# Mutating a minibinder against an amphi-Trp domain protein

The target, from an amphi-Trp domain-containing protein of Balneolaceae: MSDKKDIYRLEEEQSLEQIADYFEKLASDLRNGHITFGDGTSIKLPETLTLDIDVDEKHKEDIISTNAEFELKWVEEK

The starting design, an 86-residue minibinder: MKKKRREYTLTIRAELIAPEDGGDALLEITVTLKTDDSTQRHTFRSPVPPGSRGRRAAAEVLRLMASVAGLLGNDLFLELFLRRLQ

A model of the two together, with the target as the first chain:
């Protein structure tokens, strides 16, 4: 068994429409009780999840950065 | 091994970077799935052109992101994002 963590990172420019399509699929997956991630992995969700939400706004010279973060946590027993 | 448990954290982060003078904004979405063994991260970036078409398209994305939170009972963050697209 490997003790190393695998890190997979992908950065893409996409249209707003493509990002909207992604979120529509994510919402549908959540309603159906699973998530399919980019490498084709399908993960089943428990009936109850922990959701944390953080929203903040940072003002820098000439720029406003608004951030929203959702964090869903769960545990799966094998 | 103790109990056979896998912990999962799915993080979705949206950042809207907007100049105060109303120029082009950048929408960055980062989706991270973290398990005990691995981390997968996808970052999507899209410029948001000025004007009503760009604003409407970005608002649609943020409304869809908010619908994910709304399934879990939180609708307030959408208003903050929409104010910045004005």
């Amino acid at each position: 068994m490997s003790d190393k963590k695998d890190i997979y990172r992908l950065e893409e420019e996409q249209s707003l429409e493509q990002i909207a399509d992604y979120f529509e699929k994510l919402a549908s997956d959540l309603r159906n009780g699973h998530i399919t991630f980019g490498d084709g992995t399908s993960i089943k969700l428990p009936e109850t999840l922990t959701l944390d939400i953080d929203v903040d706004e940072k003002h820098k010279e000439d720029i406003i950065s608004t951030n929203a973060e959702f964090e869903l946590k769960w545990v799966e027993e094998k | 091994m103790k109990k056979k448990r896998r912990e999962y954290t799915l993080t979705i982060r949206a950042e809207l970077i907007a100049p105060e003078d109303g120029g082009d904004a950048l929408l960055e979405i980062t989706v991270t799935l973290k398990t005990d063994d691995s981390t997968q991260r996808h970052t999507f970036r899209s410029p948001v052109p000025p004007g009503s078409r760009g604003r409407r398209a970005a608002a649609e994305v943020l409304r869809l992101m908010a619908s994910v939170a709304g399934l879990l009972g939180n609708d307030l963050f959408l208003e903050l994002f929409l104010r910045r697209l004005q």

All structures and binding effects described here were predicted by computation; none was measured in a laboratory.

The site offered two strand edges and a hydrophobic surface. The binder's first strand paired with the target backbone from I64 to E76, and its third strand ran along target D6 to Q14. Side chains from the binder's strands and first helix covered target L16, I19, Y22, F23, F37 and F70, while its second helix lay near target E57 and I64.

## 1. R45Q

My guess from the model was that R45Q left binding essentially unchanged. On the binder's third strand, arginine had formed a salt bridge with target E11. Glutamine lost this and the backbone hydrogen bond to target E12, but kept the one to Q14. The charge pair therefore seemed dispensable. The starting design was retained.

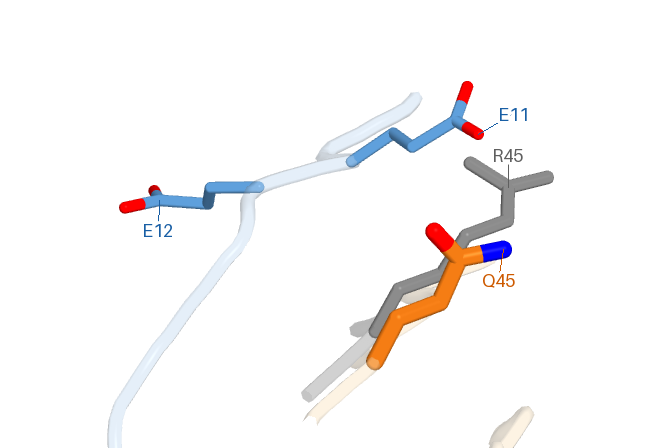
R45Q beside target E11 and E12, with the old side chain in gray, the new one in orange and target residues in blue. These views use one predicted model apiece and draw its polar contacts as dashes; some don't hold up in repeat predictions, and the text doesn't count them.

## 2. H42I/T43I

The predicted affinity conferred by H42I/T43I exceeded that of the starting design. Both positions lay on the binder's third strand. H42 had rested against target Y8 and L10, whereas isoleucine met L10, Y22 and F37, a greasy patch that plausibly suited a nonpolar side chain better. Binder position 43 kept its backbone pairing and its contact with target E11. Neither mutation was tested alone, and both were carried forward.

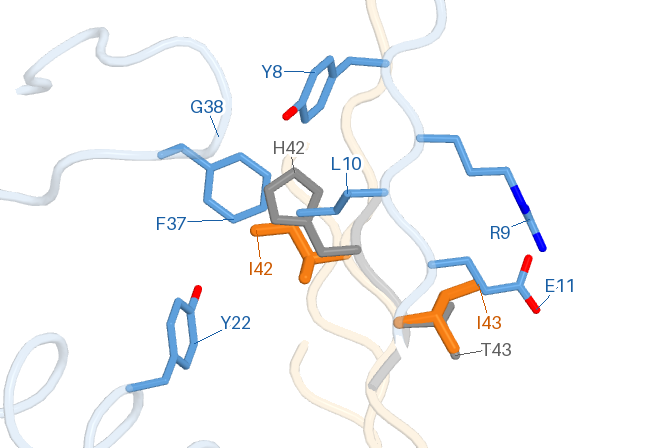
H42I/T43I among target Y8, L10, E11, Y22 and F37.

## 3. R84M

With R84M, the binder was predicted to hold the target less firmly. R84, on the binder's second helix, had touched target I64 and paired with the charge of E57. Methionine lay against target T66 instead, and neighboring binder R83 also lost its salt bridge to E57. Depriving that carboxylate of polar partners was a likely cost, and the mutant was dropped.

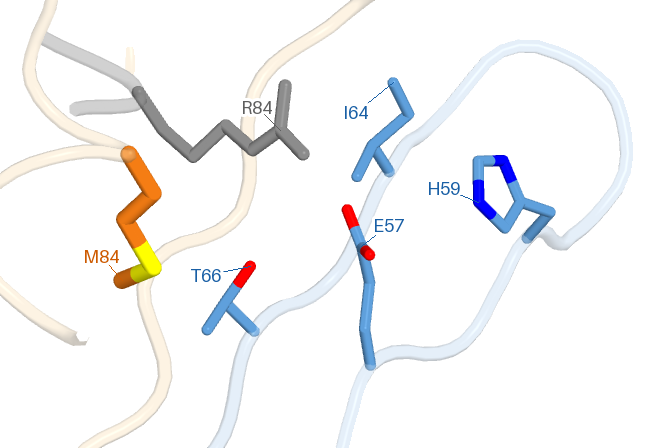
R84M near target E57, I64 and T66.

## 4. T11F/F77L/R84N

My reading of the prediction was that T11F/F77L/R84N left binding about the same. On the binder's first strand, F11 added target E71 to an existing contact with E69. On the second helix, L77 kept target F70 but lost A68, and N84 replaced the salt bridge to target E57 with a hydrogen bond. A neutral polar partner may have sufficed there, although gains and losses could also have cancelled. None was kept.

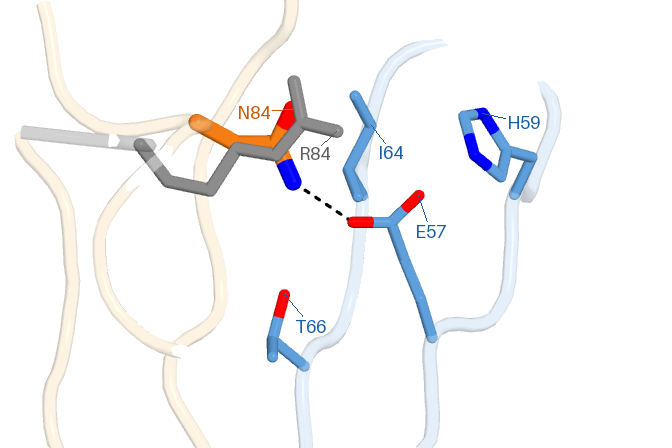
R84N with target E57, H59, I64 and T66.

## 5. Q40R

The computed affinity with Q40R surpassed that of the best design so far. Glutamine, on the binder's third strand, had touched target Y8 and F37 and hydrogen-bonded to D39. Arginine kept the aromatic neighbors, reached target I7, formed a salt bridge with D39 and hydrogen-bonded to T41. Its long stem and charged tip apparently suited a spot where rings lay beside an acidic loop. Q40R joined H42I/T43I.

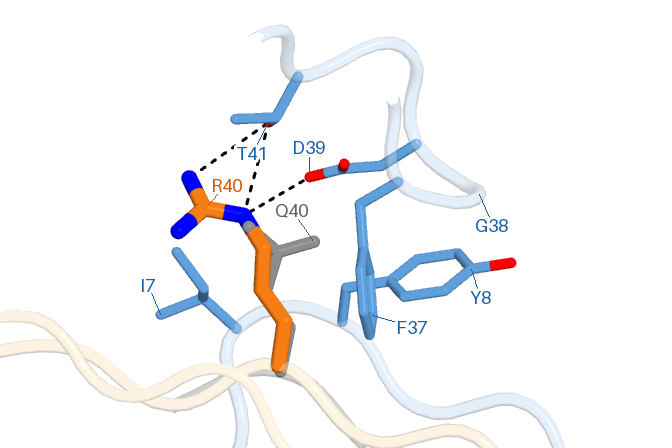
Q40R among target I7, Y8, F37, D39 and T41.

## 6. I12V/A58F

With I12V/A58F, the modelled binder gripped the target less firmly. On its first strand, valine preserved isoleucine's contact with target F23 and backbone bond to F70, and also leaned against F70. On its first helix, A58 had only grazed target L16, while phenylalanine reached T66. Binder S46 lost its hold on target L16, so the bulky ring may have shifted the fit, but the two mutations were not separated. Both were discarded.

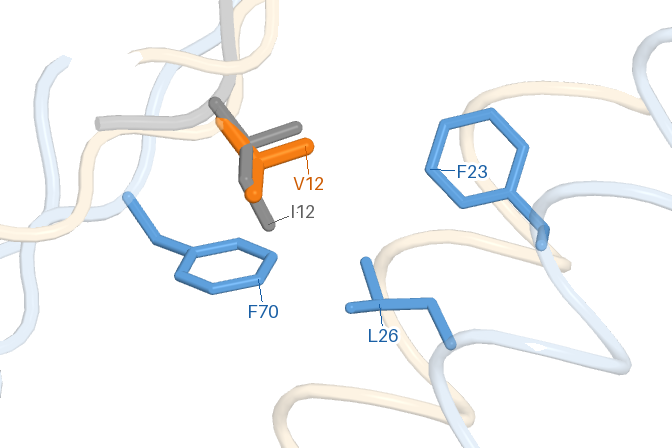
I12V beside target F23, L26 and F70.

## 7. I12L/T39V/R40N

Going by the model, I12L/T39V/R40N weakened binding. Binder L12 made the same contacts as isoleucine, but on the third strand V39 lost the backbone bond to target I7. Binder N40 still touched target Y8 and F37, yet gave up I7, the salt bridge to D39 and the hydrogen bond to T41. Since arginine had helped on its own, its removal was a reasonable suspect. The mutant was set aside.

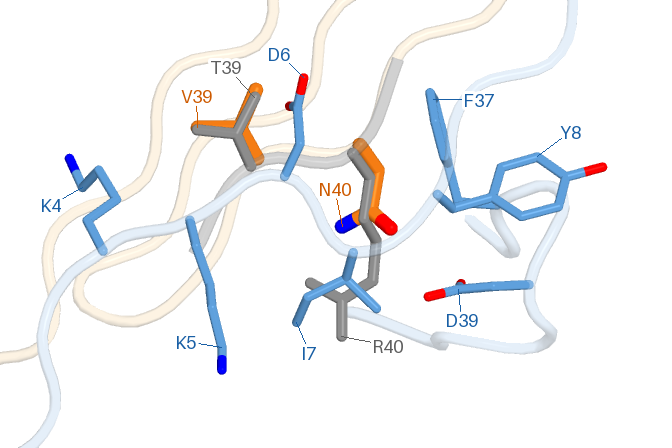
R40N and T39V along target K4 to Y8, with F37 and D39.

## 8. E15M/L27A

The expected affinity of E15M/L27A trailed that of the best design so far. E15, on the binder's first strand, had hydrogen-bonded to target S65 and lain against N67; methionine scarcely engaged either. On the second strand, leucine and alanine alike only skimmed target L16. The lost polar contact could explain the decline, as could poorer packing within the binder. Neither mutation was adopted.

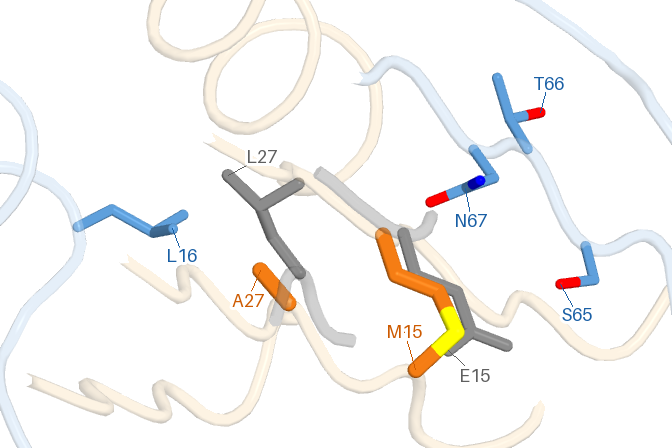
E15M/L27A with target L16, S65, T66 and N67.

## 9. E15Q

What E15Q produced in the model was virtually unaltered binding. Glutamine retained the hydrogen bond to target S65 and the contact with N67, to which it now also hydrogen-bonded. This suggested that binder position 15 could serve these uncharged polar neighbors without a negative charge. With no gain, glutamate stayed.

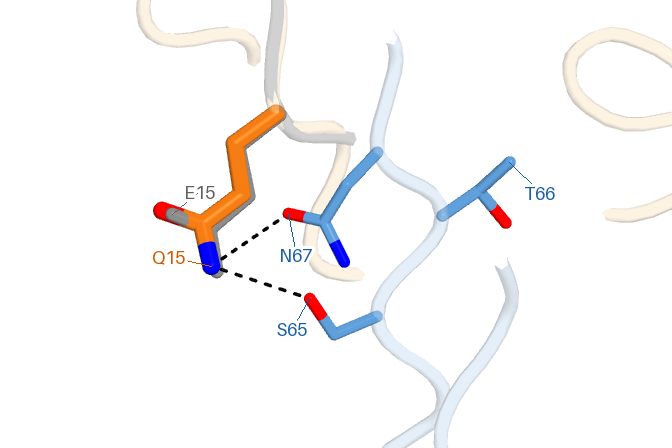
E15Q opposite target S65, T66 and N67.

## 10. A57W

With A57W, the binder's predicted hold on the target loosened. Alanine on the first helix had sat against target L16, and tryptophan touched both L16 and E17. Elsewhere, binder E20 lost target I63, and binder R83 lost its salt bridge to target E57. The large ring may have disturbed a close fit, so that a wider local contact came at a net cost. Alanine remained.

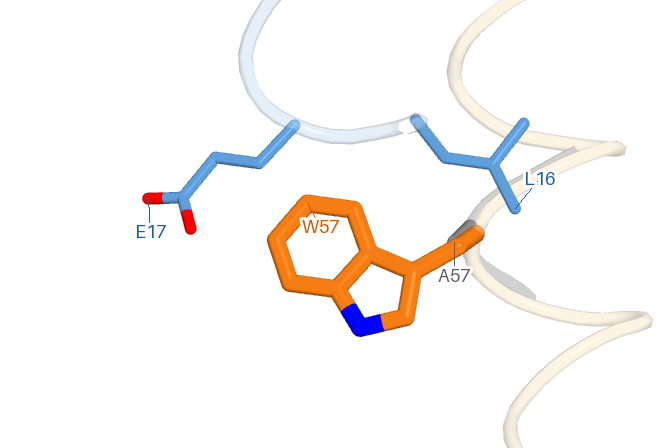
A57W next to target L16 and E17.

## 11. A58L

My guess from the computation was that A58L made little difference to binding. Like alanine, leucine at this first-helix position hardly reached target L16, and binder V31 lost target F37 without evident penalty. Moderate extra bulk seemed to be tolerated here but found nothing new to grip. It was not carried forward.

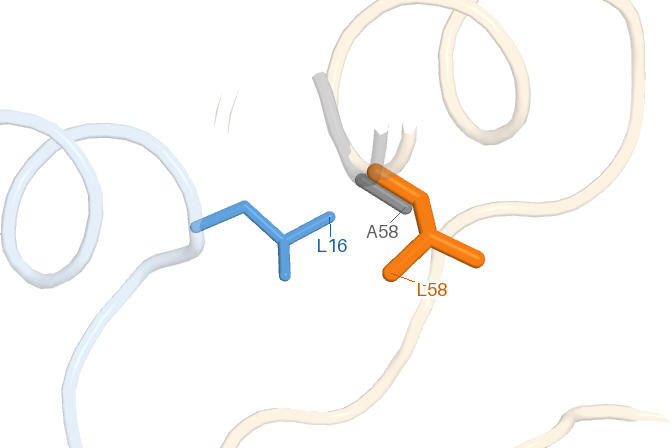
A58L near target L16.

## 12. A18P/I42H/L71M

The modelled affinity of A18P/I42H/L71M fell below that of the best design so far. Proline has no amide hydrogen, and at the end of the binder's first strand it still touched target I64 but lost the backbone bond to it. Nearby, binder E20 let go of target D62. Binder H42 traded target Y8 and Y22 for L10 and a hydrogen bond to E12, while M71 on the first helix kept leucine's contacts with target I53 and F70. Frayed strand pairing and poorer aromatic contact may both have contributed. All three were dropped.

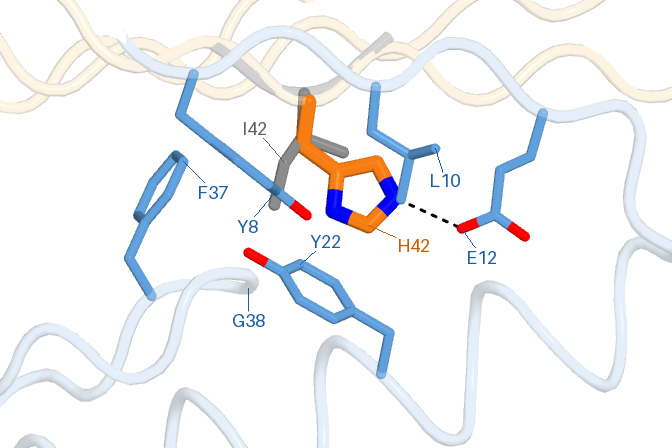
I42H among target Y8, L10, E12, Y22 and F37.

## 13. A14F/L27K

What A14F/L27K produced was far weaker predicted binding. On the binder's first strand, F14 kept the backbone bond to target A68 and added contact with F70. On the second, K27 lost even leucine's faint touch on target L16. Binder V31 also lost target F37, and binder F44 lost target L10 and E12. Crowding by the ring, or a charge near a hydrophobic surface, might have been responsible, but the contacts did not explain so large a drop. The mutant was rejected.

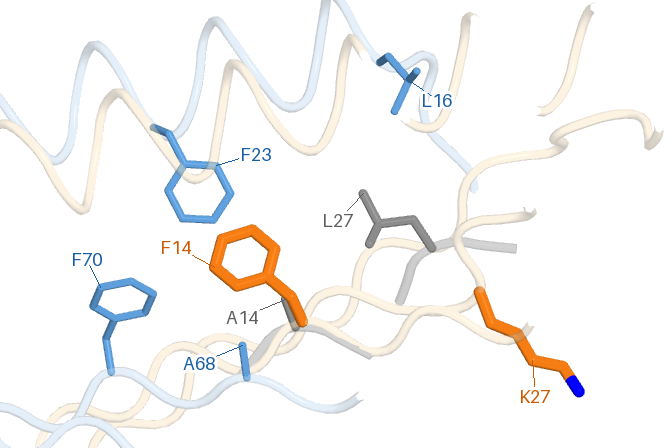
A14F/L27K with target L16, F23, A68 and F70.

## 14. I12L/L64A/F77I

With I12L/L64A/F77I, the binder was computed to hold the target more firmly. Its L12 kept the contact with target F23 and the backbone bond to F70. On its helices, A64 kept target A20 but lost E24, and I77 gave up phenylalanine's contacts with target A68 and F70.

These local changes did not explain the gain. The binder may have settled differently, since its L27 and V31 now met target L16 and F23, respectively, and its K3 formed a salt bridge with target E77. I12L had also appeared in a losing mutant, and no single mutation could be credited. All three were carried forward.

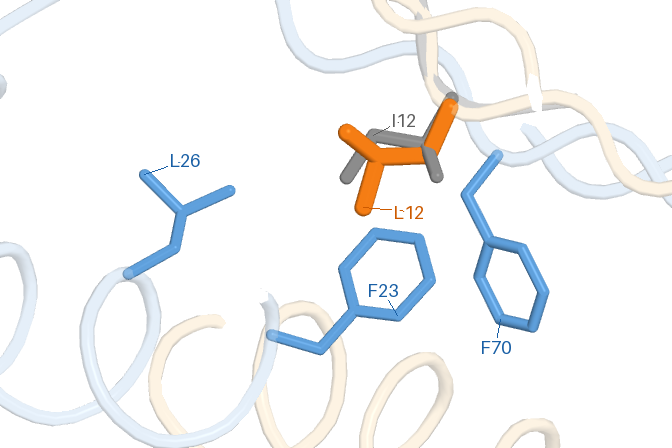
I12L beside target F23, L26 and F70.

## 15. T39V

My reading of the model was that T39V left binding much as it was. On the binder's third strand, valine this time kept the backbone bond to target I7, added one to K5 and touched K4 and D6. These extra contacts with the target's N-terminal loop brought no clear benefit, so threonine stayed. The result also pointed toward R40N as the problem in mutant 7, although the background differed.

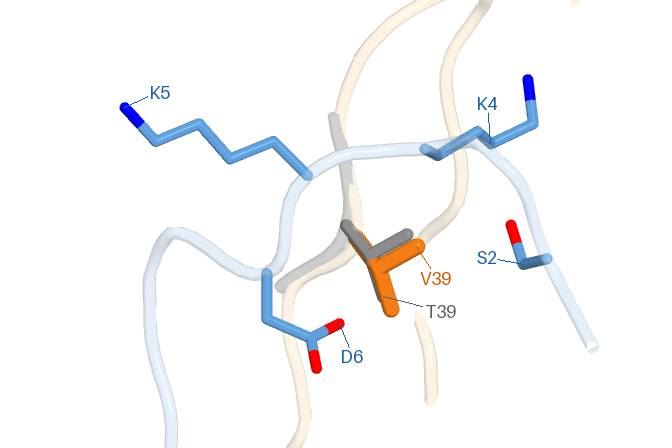
T39V alongside target S2, K4, K5 and D6.

## 16. E20K/A66Q

The predicted affinity conferred by E20K/A66Q roughly equalled that of the best design so far. In the loop after the binder's first strand, lysine kept the backbone bond to target D62 and added contacts with K60, E61 and I63. It formed no salt bridge, perhaps why reversing the charge achieved little. On the binder's first helix, Q66 touched target F70 as alanine had. Neither was retained.

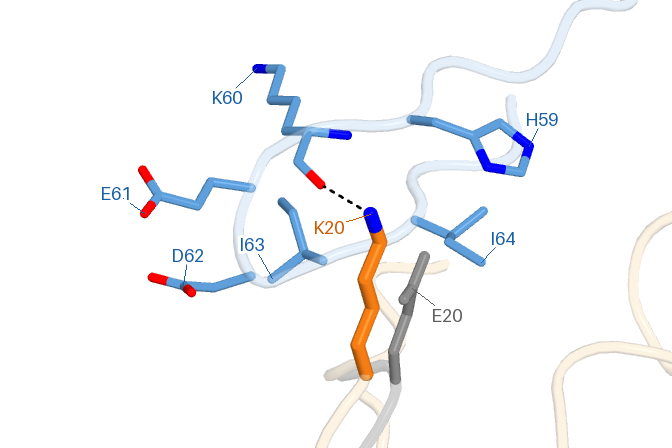
E20K beside the target segment from H59 to I64.

## 17. K4D/I29T/F44R

What K4D/I29T/F44R yielded was nearly unchanged computed binding. Near the binder's N-terminus, D4 lost the backbone bond to target K78, while T29 on the second strand still met target I19 and F23. On the third strand, R44 kept phenylalanine's neighbors, adding a salt bridge to target E12 and a hydrogen bond to Q14. Those gains may have offset losses at the other positions. The mutant was not taken up.

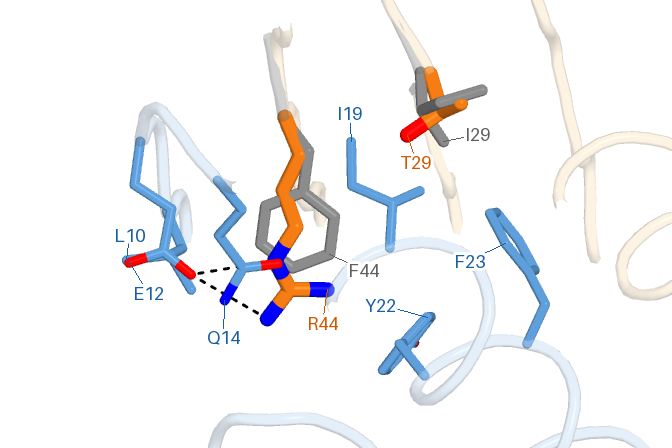
F44R and I29T among target E12, Q14, I19, Y22 and F23.

## 18. R41A/A69G

With R41A/A69G, the binder was expected to hold the target less tightly. On its third strand, A41 kept the backbone pairing and removed a positive charge near target R9, but forfeited the salt bridge to D6. On its first helix, A69 had nestled against target L51 and F70, whereas glycine merely brushed L51. Glycine also tends to destabilize helices, so either mutation could have caused the decline. Both were discarded.

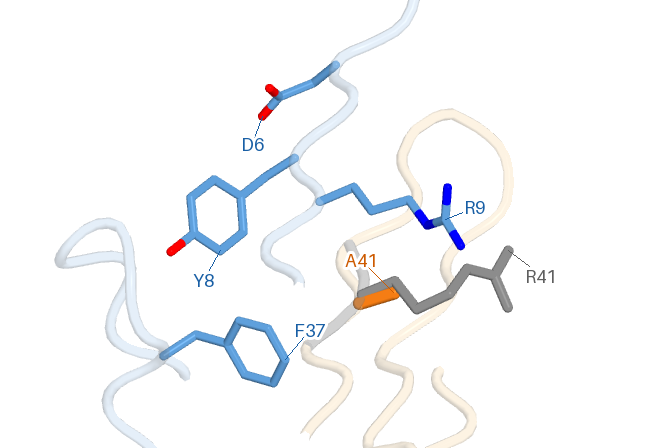
R41A near target D6, Y8, R9 and F37.

## The final design and what the target favored

The best design overall was mutant 14, which carried I12L/Q40R/H42I/T43I/L64A/F77I and was predicted to bind far better than the starting design.

Its sequence: MKKKRREYTLTLRAELIAPEDGGDALLEITVTLKTDDSTRRIIFRSPVPPGSRGRRAAAEVLRAMASVAGLLGNDLILELFLRRLQ

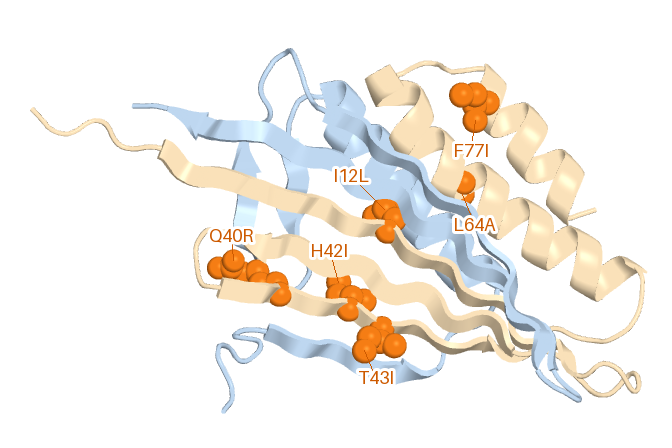
The final complex, with the target in pale blue, the binder in pale orange and side chains that differ from the start as orange spheres.

The predictions favored a binder that paired its first and third strands with the target's strand edges and covered the hydrophobic surface with nonpolar side chains. Binder L12, I29, V31, V61, M65 and V68 gathered around target F23. The clearest single preference was arginine at binder position 40, spanning target Y8, F37 and D39. Isoleucine at binder position 42, against target Y22 and F37, was favored over histidine, though only in combined mutations. Binder position 15 accepted either glutamate or glutamine opposite target S65, and position 45 did not need its charge.

The predictions argued against tryptophan in place of the small binder A57, and against methionine at 84 while that position faced target E57. Less certainly, because the mutations came in groups, they disfavored phenylalanine at binder positions 14 and 58, methionine at 15, proline at 18, glycine at 69, and the loss of L27, R40 or R41. Added contacts alone were a poor guide: the favored designs kept their strand pairing and matched each side chain to the space and chemistry available.